# Fitting a minibinder around an exposed phenylalanine

A phenylalanine on a helix of ribosome-binding factor A, from the Terrabacteria group, sat at the centre of the site for this 75-residue minibinder.

Target sequence: MTRRTRQVGELLKEELSDIIRREVKDPRIGFMSITDVEVTPDLRQARVFISVLHEEERAGTMDALASAALFIRHHLKPRLRMRQIPMLEFRADRSMAYAQHISETLRQIERQDAEQKREPDASTESGEPTA

Starting binder: QPLTPAEAFERFVLDFFRSLLREVEETDEPYVDLDEIEEFEEHFENYAGQFSEGARREMRELLRRIRRRLEELAQ

Here is the predicted structure of the unmutated complex.
């Protein structure tokens, strides 16, 4: 990966996120994010990695994006100042699903800890501040 | 009633082609070109079985008009 392809990938990540949100009206698309975009050195192909928050929505989301890929690519033309617009291939990013699962588990542990601290407050008395 | 996924995809494609026709009619320098129209025509034929008969007919007519306009601009 060169600096140029990395910069193009970051630009595509931003523009594709906006296009998908604003232009693709398909109810199969769940809550998703683009985690990375890998662009070939000749700038003809872009692999777009998609994280889908809810596992049950992943297949439908990926199907919808694949069927819309040509239309999504067309929307990039007025947004980019590049000579070529890469062909898009959408791929599921399962590593992000694992990270999201870990984050949710931690939030559940934090919630349980907070609930344990609150259980003995049934006989709470007003704390007196000074003065 | 909410649209099924097939109905939603059909509407998305119709709206896209309608917008594309507007683009080629409103400017002499549209973003779409004849190579891309060929891609959309092939995509349409590949997905045609998923569209209602009325939608297929409208999409085919929209694509024909877009191509005709692009051919006029290329002269």
């Amino acid at each position: 990966m060169t600096r140029r392809t990395r910069q193009v990938g970051e630009l595509l990540k931003e523009e594709l996120s906006d296009i998908i949100r604003r232009e693709v009206k398909d109810p199969r698309i769940g809550f998703m994010s683009i985690t990375d975009v890998e662009v070939t050195p000749d700038l003809r192909q872009a692999r777009v990695f998609i994280s889908v928050l809810h596992e049950e929505e992943r297949a439908g989301t990926m199907d919808a994006l694949a069927s819309a890929a040509l239309f999504i690519r067309h929307h990039l033309k007025p947004r980019l100042r590049m000579r070529q617009i890469p062909m898009l291939e959408f791929r599921a990013d399962r590593s992000m699903a694992y990270a999201q699962h870990i984050s949710e588990t931690l939030r559940q542990i934090e919630r349980q800890d907070a609930e344990q601290k609150r259980e003995p407050d049934a006989s709470t008395e007003s704390g007196e501040p000074t003065a | 009633q909410p649209l099924t996924p097939a109905e939603a995809f059909e509407r998305f494609v119709l709206d896209f082609f309608r917008s594309l026709l507007r683009e080629v009619e409103e400017t002499d320098e549209p973003y779409v070109d004849l190579d891309e129209i060929e891609e959309f025509e092939e995509h349409f034929e590949n997905y045609a079985g998923q569209f209602s008969e009325g939608a297929r007919r409208e999409m085919r007519e929209l694509l024909r008009r877009i191509r005709r306009r692009l051919e006029e601009l290329a002269q």

Every structure and outcome here was computed, not measured.

That phenylalanine, F71, was surrounded by F12, V13, F16 and F17 from the binder's first helix and F40 and H43 from its second. Further along the target helix, R73, H74 and K77 offered polar partners. Each trial made substitutions in the running best, initially the starting binder.

## Trial 1

The binder with L3F+F9Y+F16A+D33E was predicted to be a far weaker hit than the running best. No reliable pose emerged. In the first helix, F9 had rested on target S67, and F16 on target F71, H74 and H75, while loop residues L3 and D33 were peripheral. Alanine probably left much of that surface uncovered, though its effect was not isolated.

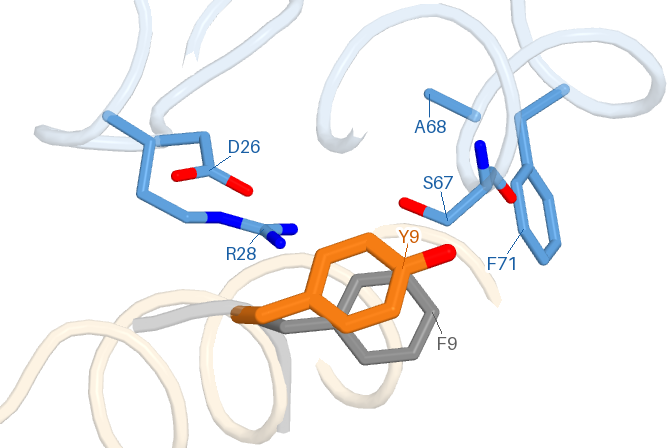
F9Y overlaid on the earlier pose near target S67, A68 and F71, with the old side chain gray, the new one orange and target residues blue. Only one of the repeated predictions is pictured each time, with dashes for its possible hydrogen bonds; the text counts only contacts that most of the models share.

## Trial 2

F12M+E39M sharply reduced predicted target engagement. Binder F12 had nestled against target V24, A68 and F71, while E39, in the second helix, had touched target L70 and formed a salt bridge with R73. Methionine offers neither a ring nor a charge, but without a trustworthy pose the cause remained unclear.

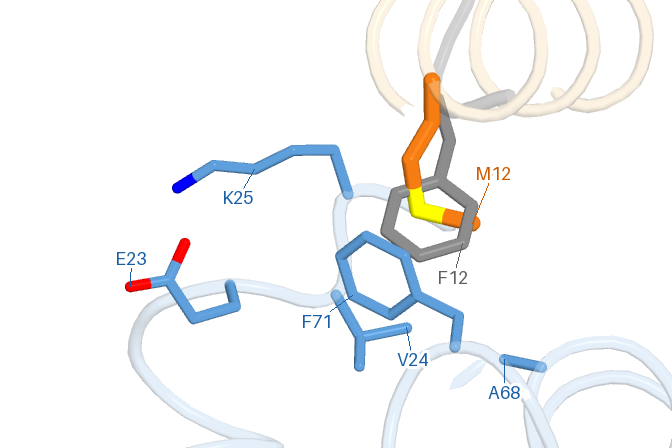
F12M beside target V24, A68 and F71.

## Trial 3

Predicted affinity after V13W+Y31T+E36Q+H43V fell steeply, leaving the binder's placement uncertain. Loop residue Y31 had lain against target K77 and P78, E36 had paired with target H74 and K77, and H43 had hydrogen-bonded to the backbone of target S67. Lost polar contacts, or a bulky tryptophan crowding target F71, could have been responsible.

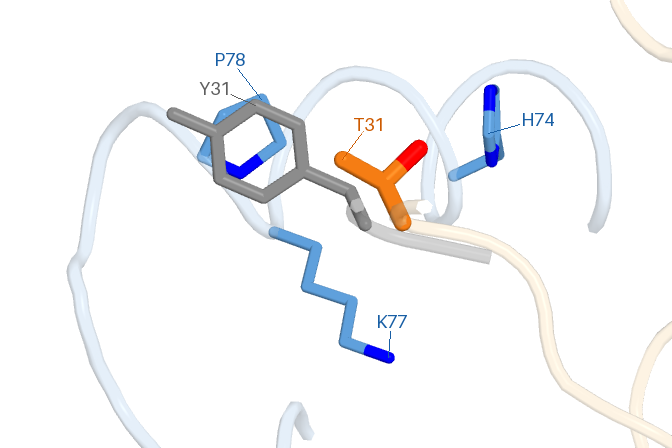
Y31T beside target H74, K77 and P78.

## Trial 4

F12M+Y31K+V32I+E36D seemed to diminish modelled affinity greatly, and gave no dependable pose. Loop residue V32 had only grazed target H74. Lysine at binder position 31 may have repelled target K77, while the shorter aspartate at 36 may have struggled to reach it.

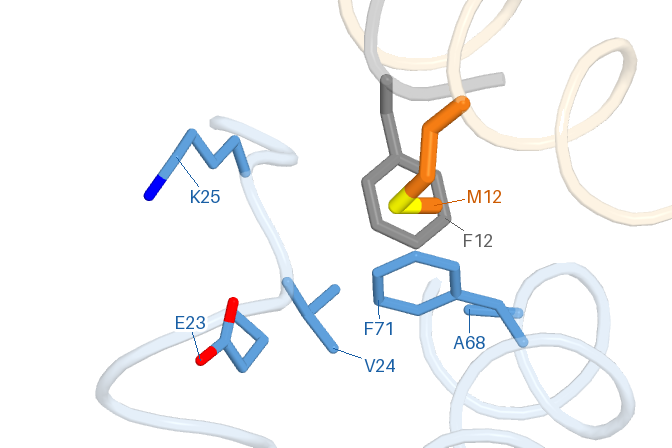
F12M near target V24, A68 and F71.

## Trial 5

The binder with F9Y+F16E+E36L+Y47Q was a weaker predicted hit than the running best. Y9 gained a hydrogen bond to the backbone of target S67. E16 still touched target F71 but traded packing against H74 and H75 for a hydrogen bond to H75. L36 stayed against target H74, losing the hydrogen bond there and the salt bridge to K77, and second-helix Q47 largely lost contact with target S67. The new hydrogen bonds apparently could not repay those losses.

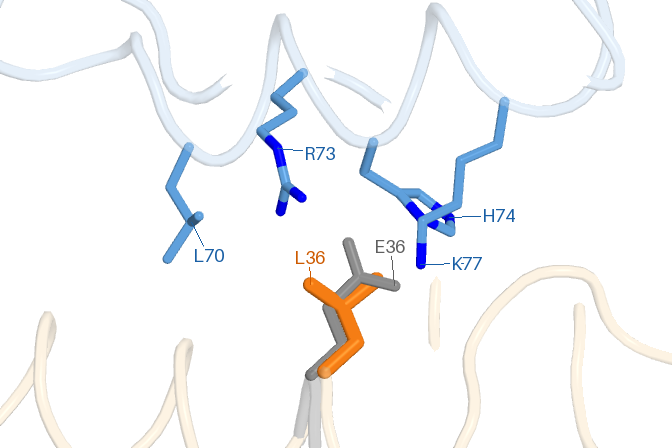
E36L among target L70, R73, H74 and K77.

## Trial 6

With F12E+F40W, computed engagement dropped far below the running best, and the pose was unresolved. Both binder rings had flanked target F71, with F40 also meeting target L70 and H74. Burying a charge at position 12 would probably be costly, and tryptophan may have been too large at 40.

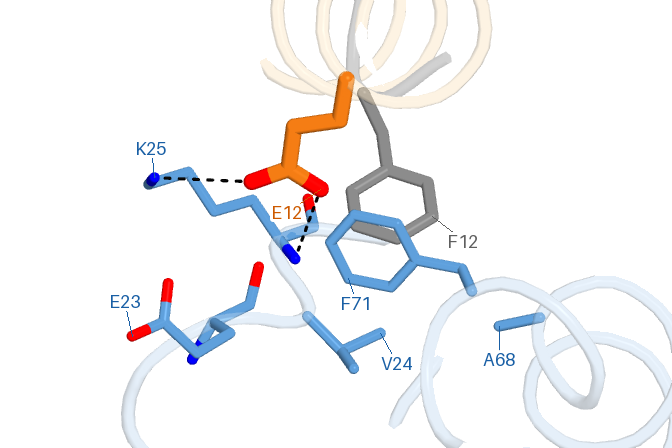
F12E beside target V24, A68 and F71.

## Trial 7

Affinity after L20Q+D33S+E36N+E39L was predicted to be much lower, with no convincing pose. First-helix L20 had leaned on target H74. The other substitutions removed acidic side chains near target R73 and K77, plausibly weakening attraction to that positive patch.

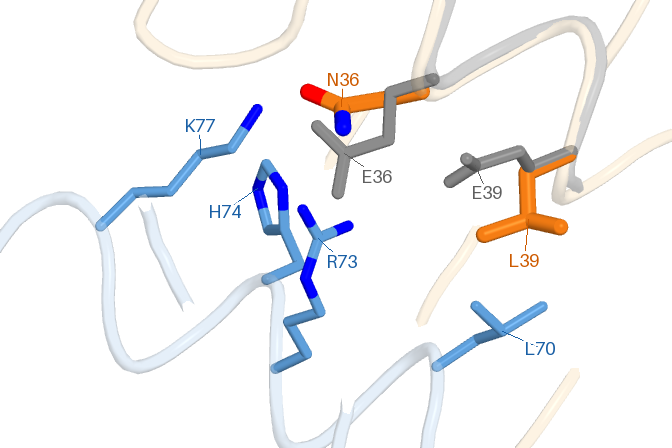
E36N+E39L overlaid on the earlier pose near target L70, R73, H74 and K77.

## Trial 8

P5S+F16Y+E36P+E39D appeared to cut predicted affinity severely. Binder P5 had touched target R28, but the new contacts could not be established. Proline at 36 was one suspect, since it removed the acid facing target K77 and can distort a helix.

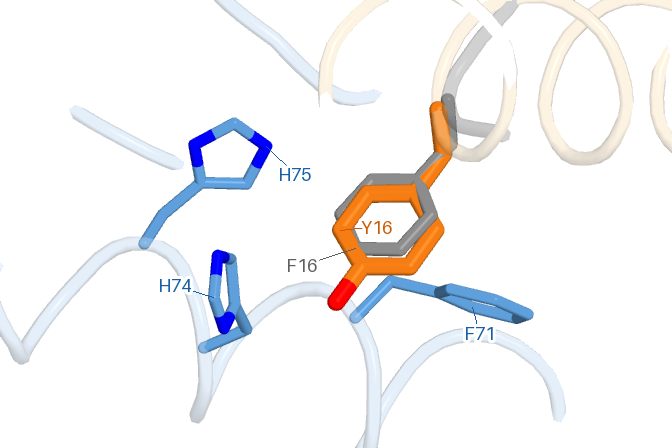
F16Y overlaid on the earlier pose near target F71, H74 and H75.

## Trial 9

The binder carrying F12V+E23N was computed to be a far weaker hit, and could not be placed reliably. Its E23, in the first helix, had only brushed target H74. The likelier problem was at binder position 12, where valine may have been too short to span target V24 and F71.

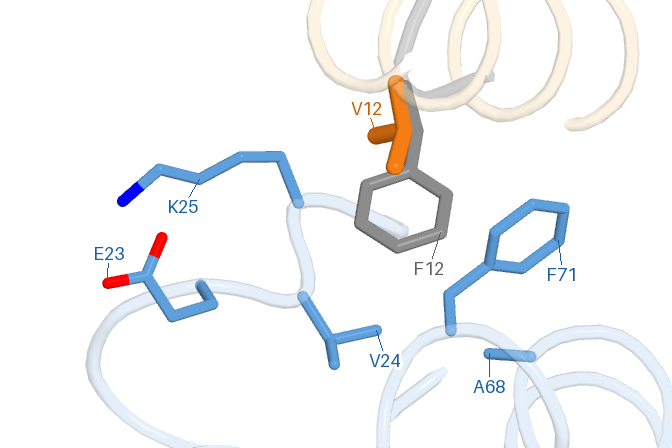
F12V overlaid on the earlier pose near target V24, A68 and F71.

## Trial 10

The effect of F12W+E23Y on predicted engagement was a large reduction. Again, no pose was credible. Tryptophan kept binder position 12 aromatic but may have overfilled the space between target V24 and F71, although the new tyrosine could also have contributed.

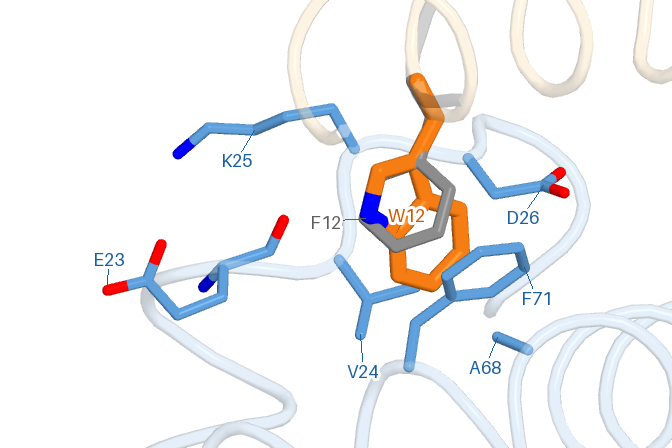
F12W overlaid on the earlier pose near target V24, A68 and F71.

## Trial 11

Modelled affinity after L3E+Y31R+E36V+Y47F was greatly reduced, and the geometry was uncertain. Binder L3 had skimmed target P27, and Y47 had rested on target S67. Perhaps more importantly, the substitutions at 31 and 36 added a positive charge near target K77 while removing its salt-bridge partner.

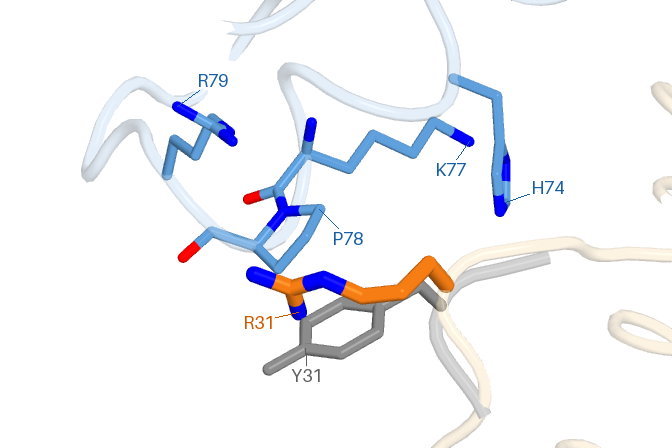
Y31R overlaid on the earlier pose near target K77, P78 and R79.

## Trial 12

Y31F+Y47E seemed to diminish predicted affinity. Binder F31 preserved the packing against target K77 and P78, but the backbone hydrogen bond to K77 disappeared, and E47 scarcely reached target S67. Either loss could have mattered. Because that bond used the binder's backbone, its loss suggested a shift in the loop.

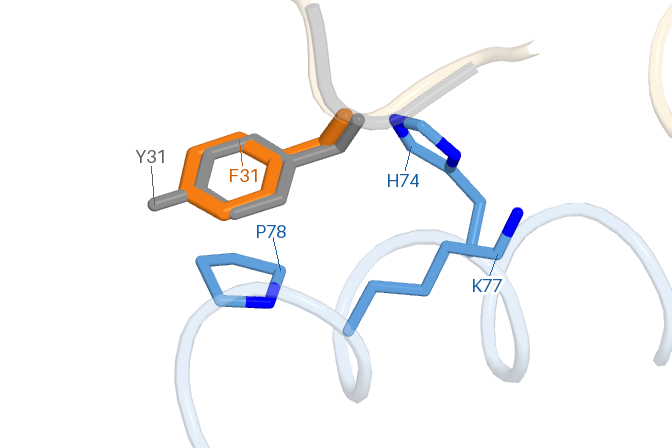
Y31F beside target H74, K77 and P78.

## Trial 13

The binder with F9N+F16Y+E36V+E39N was a much weaker predicted hit, without a settled pose. It gave up the ring against target S67 and the acids paired with target R73 and K77. The added hydroxyl at binder position 16 may also have fitted poorly, but these effects could not be separated.

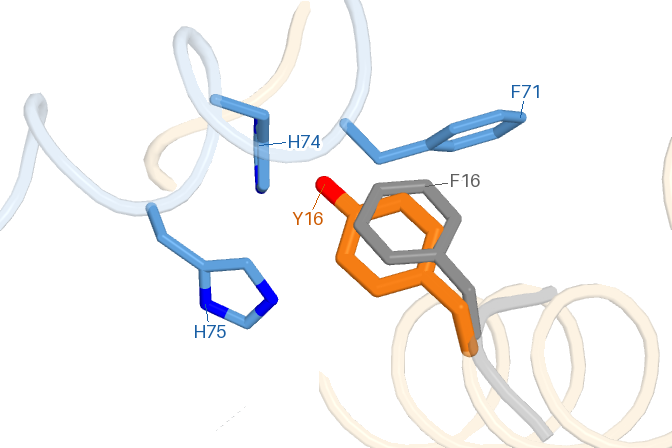
F16Y overlaid on the earlier pose beside target F71, H74 and H75.

## Trial 14

V13Y+Y31D lowered computed engagement drastically, leaving no reliable contacts to inspect. Tyrosine may have crowded target F71 where the small valine had fitted. Aspartate might complement target K77 in charge, but it lacked the ring that had covered K77 and P78.

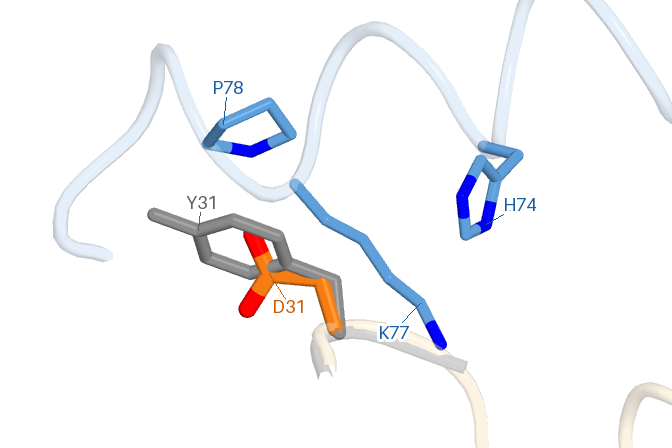
Y31D overlaid on the earlier pose near target H74, K77 and P78.

## Trial 15

Predicted affinity after V13S+E39M improved, and both substitutions were carried forward. Binder M39 surrendered the salt bridge to target R73, kept contact with L70 and newly reached M87, a nonpolar pair well suited to its flexible side chain. S13 only grazed target F71.

Elsewhere, binder D33 gained a salt bridge to target K77 and E36 packed against that lysine, while H43 lost its hydrogen bond to target S67. The added packing and ion pair plausibly outweighed the losses, though neither substitution was tested alone.

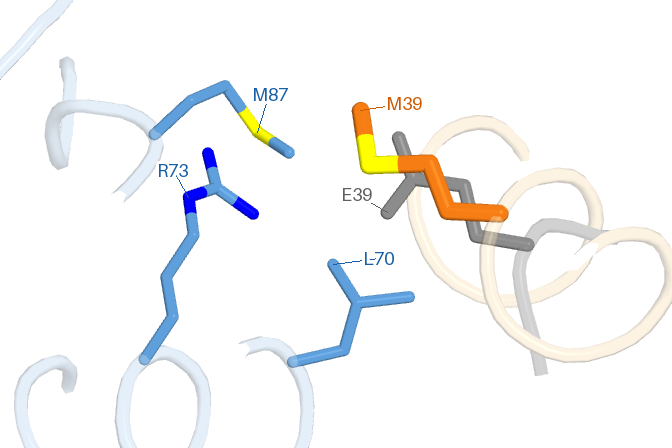
E39M among target L70, R73 and M87.

## Trial 16

F12M+H43M+F44V+I66V seemed to enhance predicted affinity, and this variant became the running best. Binder M12 maintained contact with target V24 and F71. M43 packed only against target F71, whereas histidine had also met S67 and L70. Binder S13 settled against target F71, and F16 picked up contact with target H75.

Binder positions 44 and 66, in the second and third helices, made no steady target contact before or after, so any contribution was probably indirect. The flexible methionines may have eased the fit around target F71.

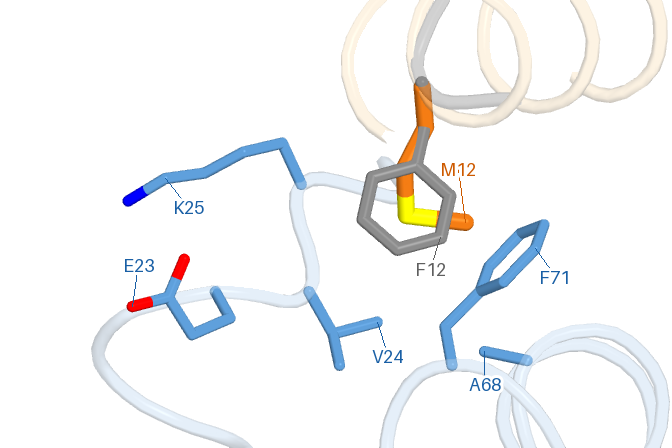
F12M alongside target V24, A68 and F71.

## The overall best

The best design carried F12M+V13S+E39M+H43M+F44V+I66V. It ranked far above the start in the predictions, with a confidently modelled interface.

Final binder: QPLTPAEAFERMSLDFFRSLLREVEETDEPYVDLDEIEMFEEMVENYAGQFSEGARREMRELLRRVRRRLEELAQ

It included F12M+E39M, the very pair that fared so poorly in trial 2. Their value apparently depended on the accompanying substitutions, in a way the contacts did not explain.

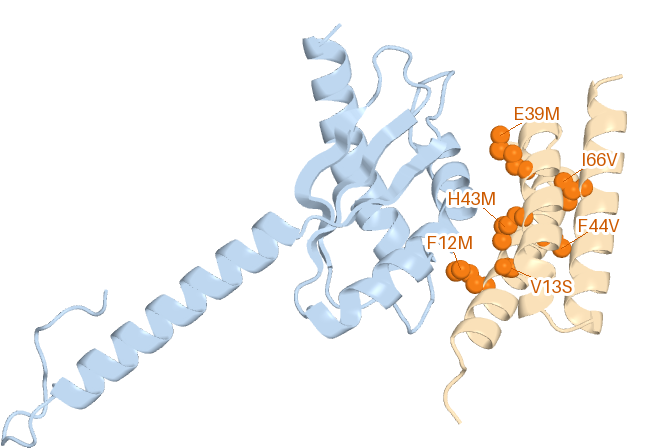
The final complex, with the target pale blue, the binder pale orange and side chains that differ from the start as orange spheres.

## What this target wants

The predictions favored a largely nonpolar collar around target F71: phenylalanines at binder positions 16, 17 and 40, methionines at 12 and 43, and a small residue at 13. In that setting, methionine at 39 extended the packing to target L70 and M87.

Around target H74 and K77, they favored acids at binder positions 33 and 36, leucine at 20 and tyrosine at 31. At the other end, binder F9 and Y47 kept aromatic rings against target S67.

The predictions disfavored variants that replaced binder E36, F16 or Y31, put a large aromatic at 13, or placed glutamate, valine or tryptophan at 12. Every trial combined substitutions, so those cautions apply most firmly to the combinations tried.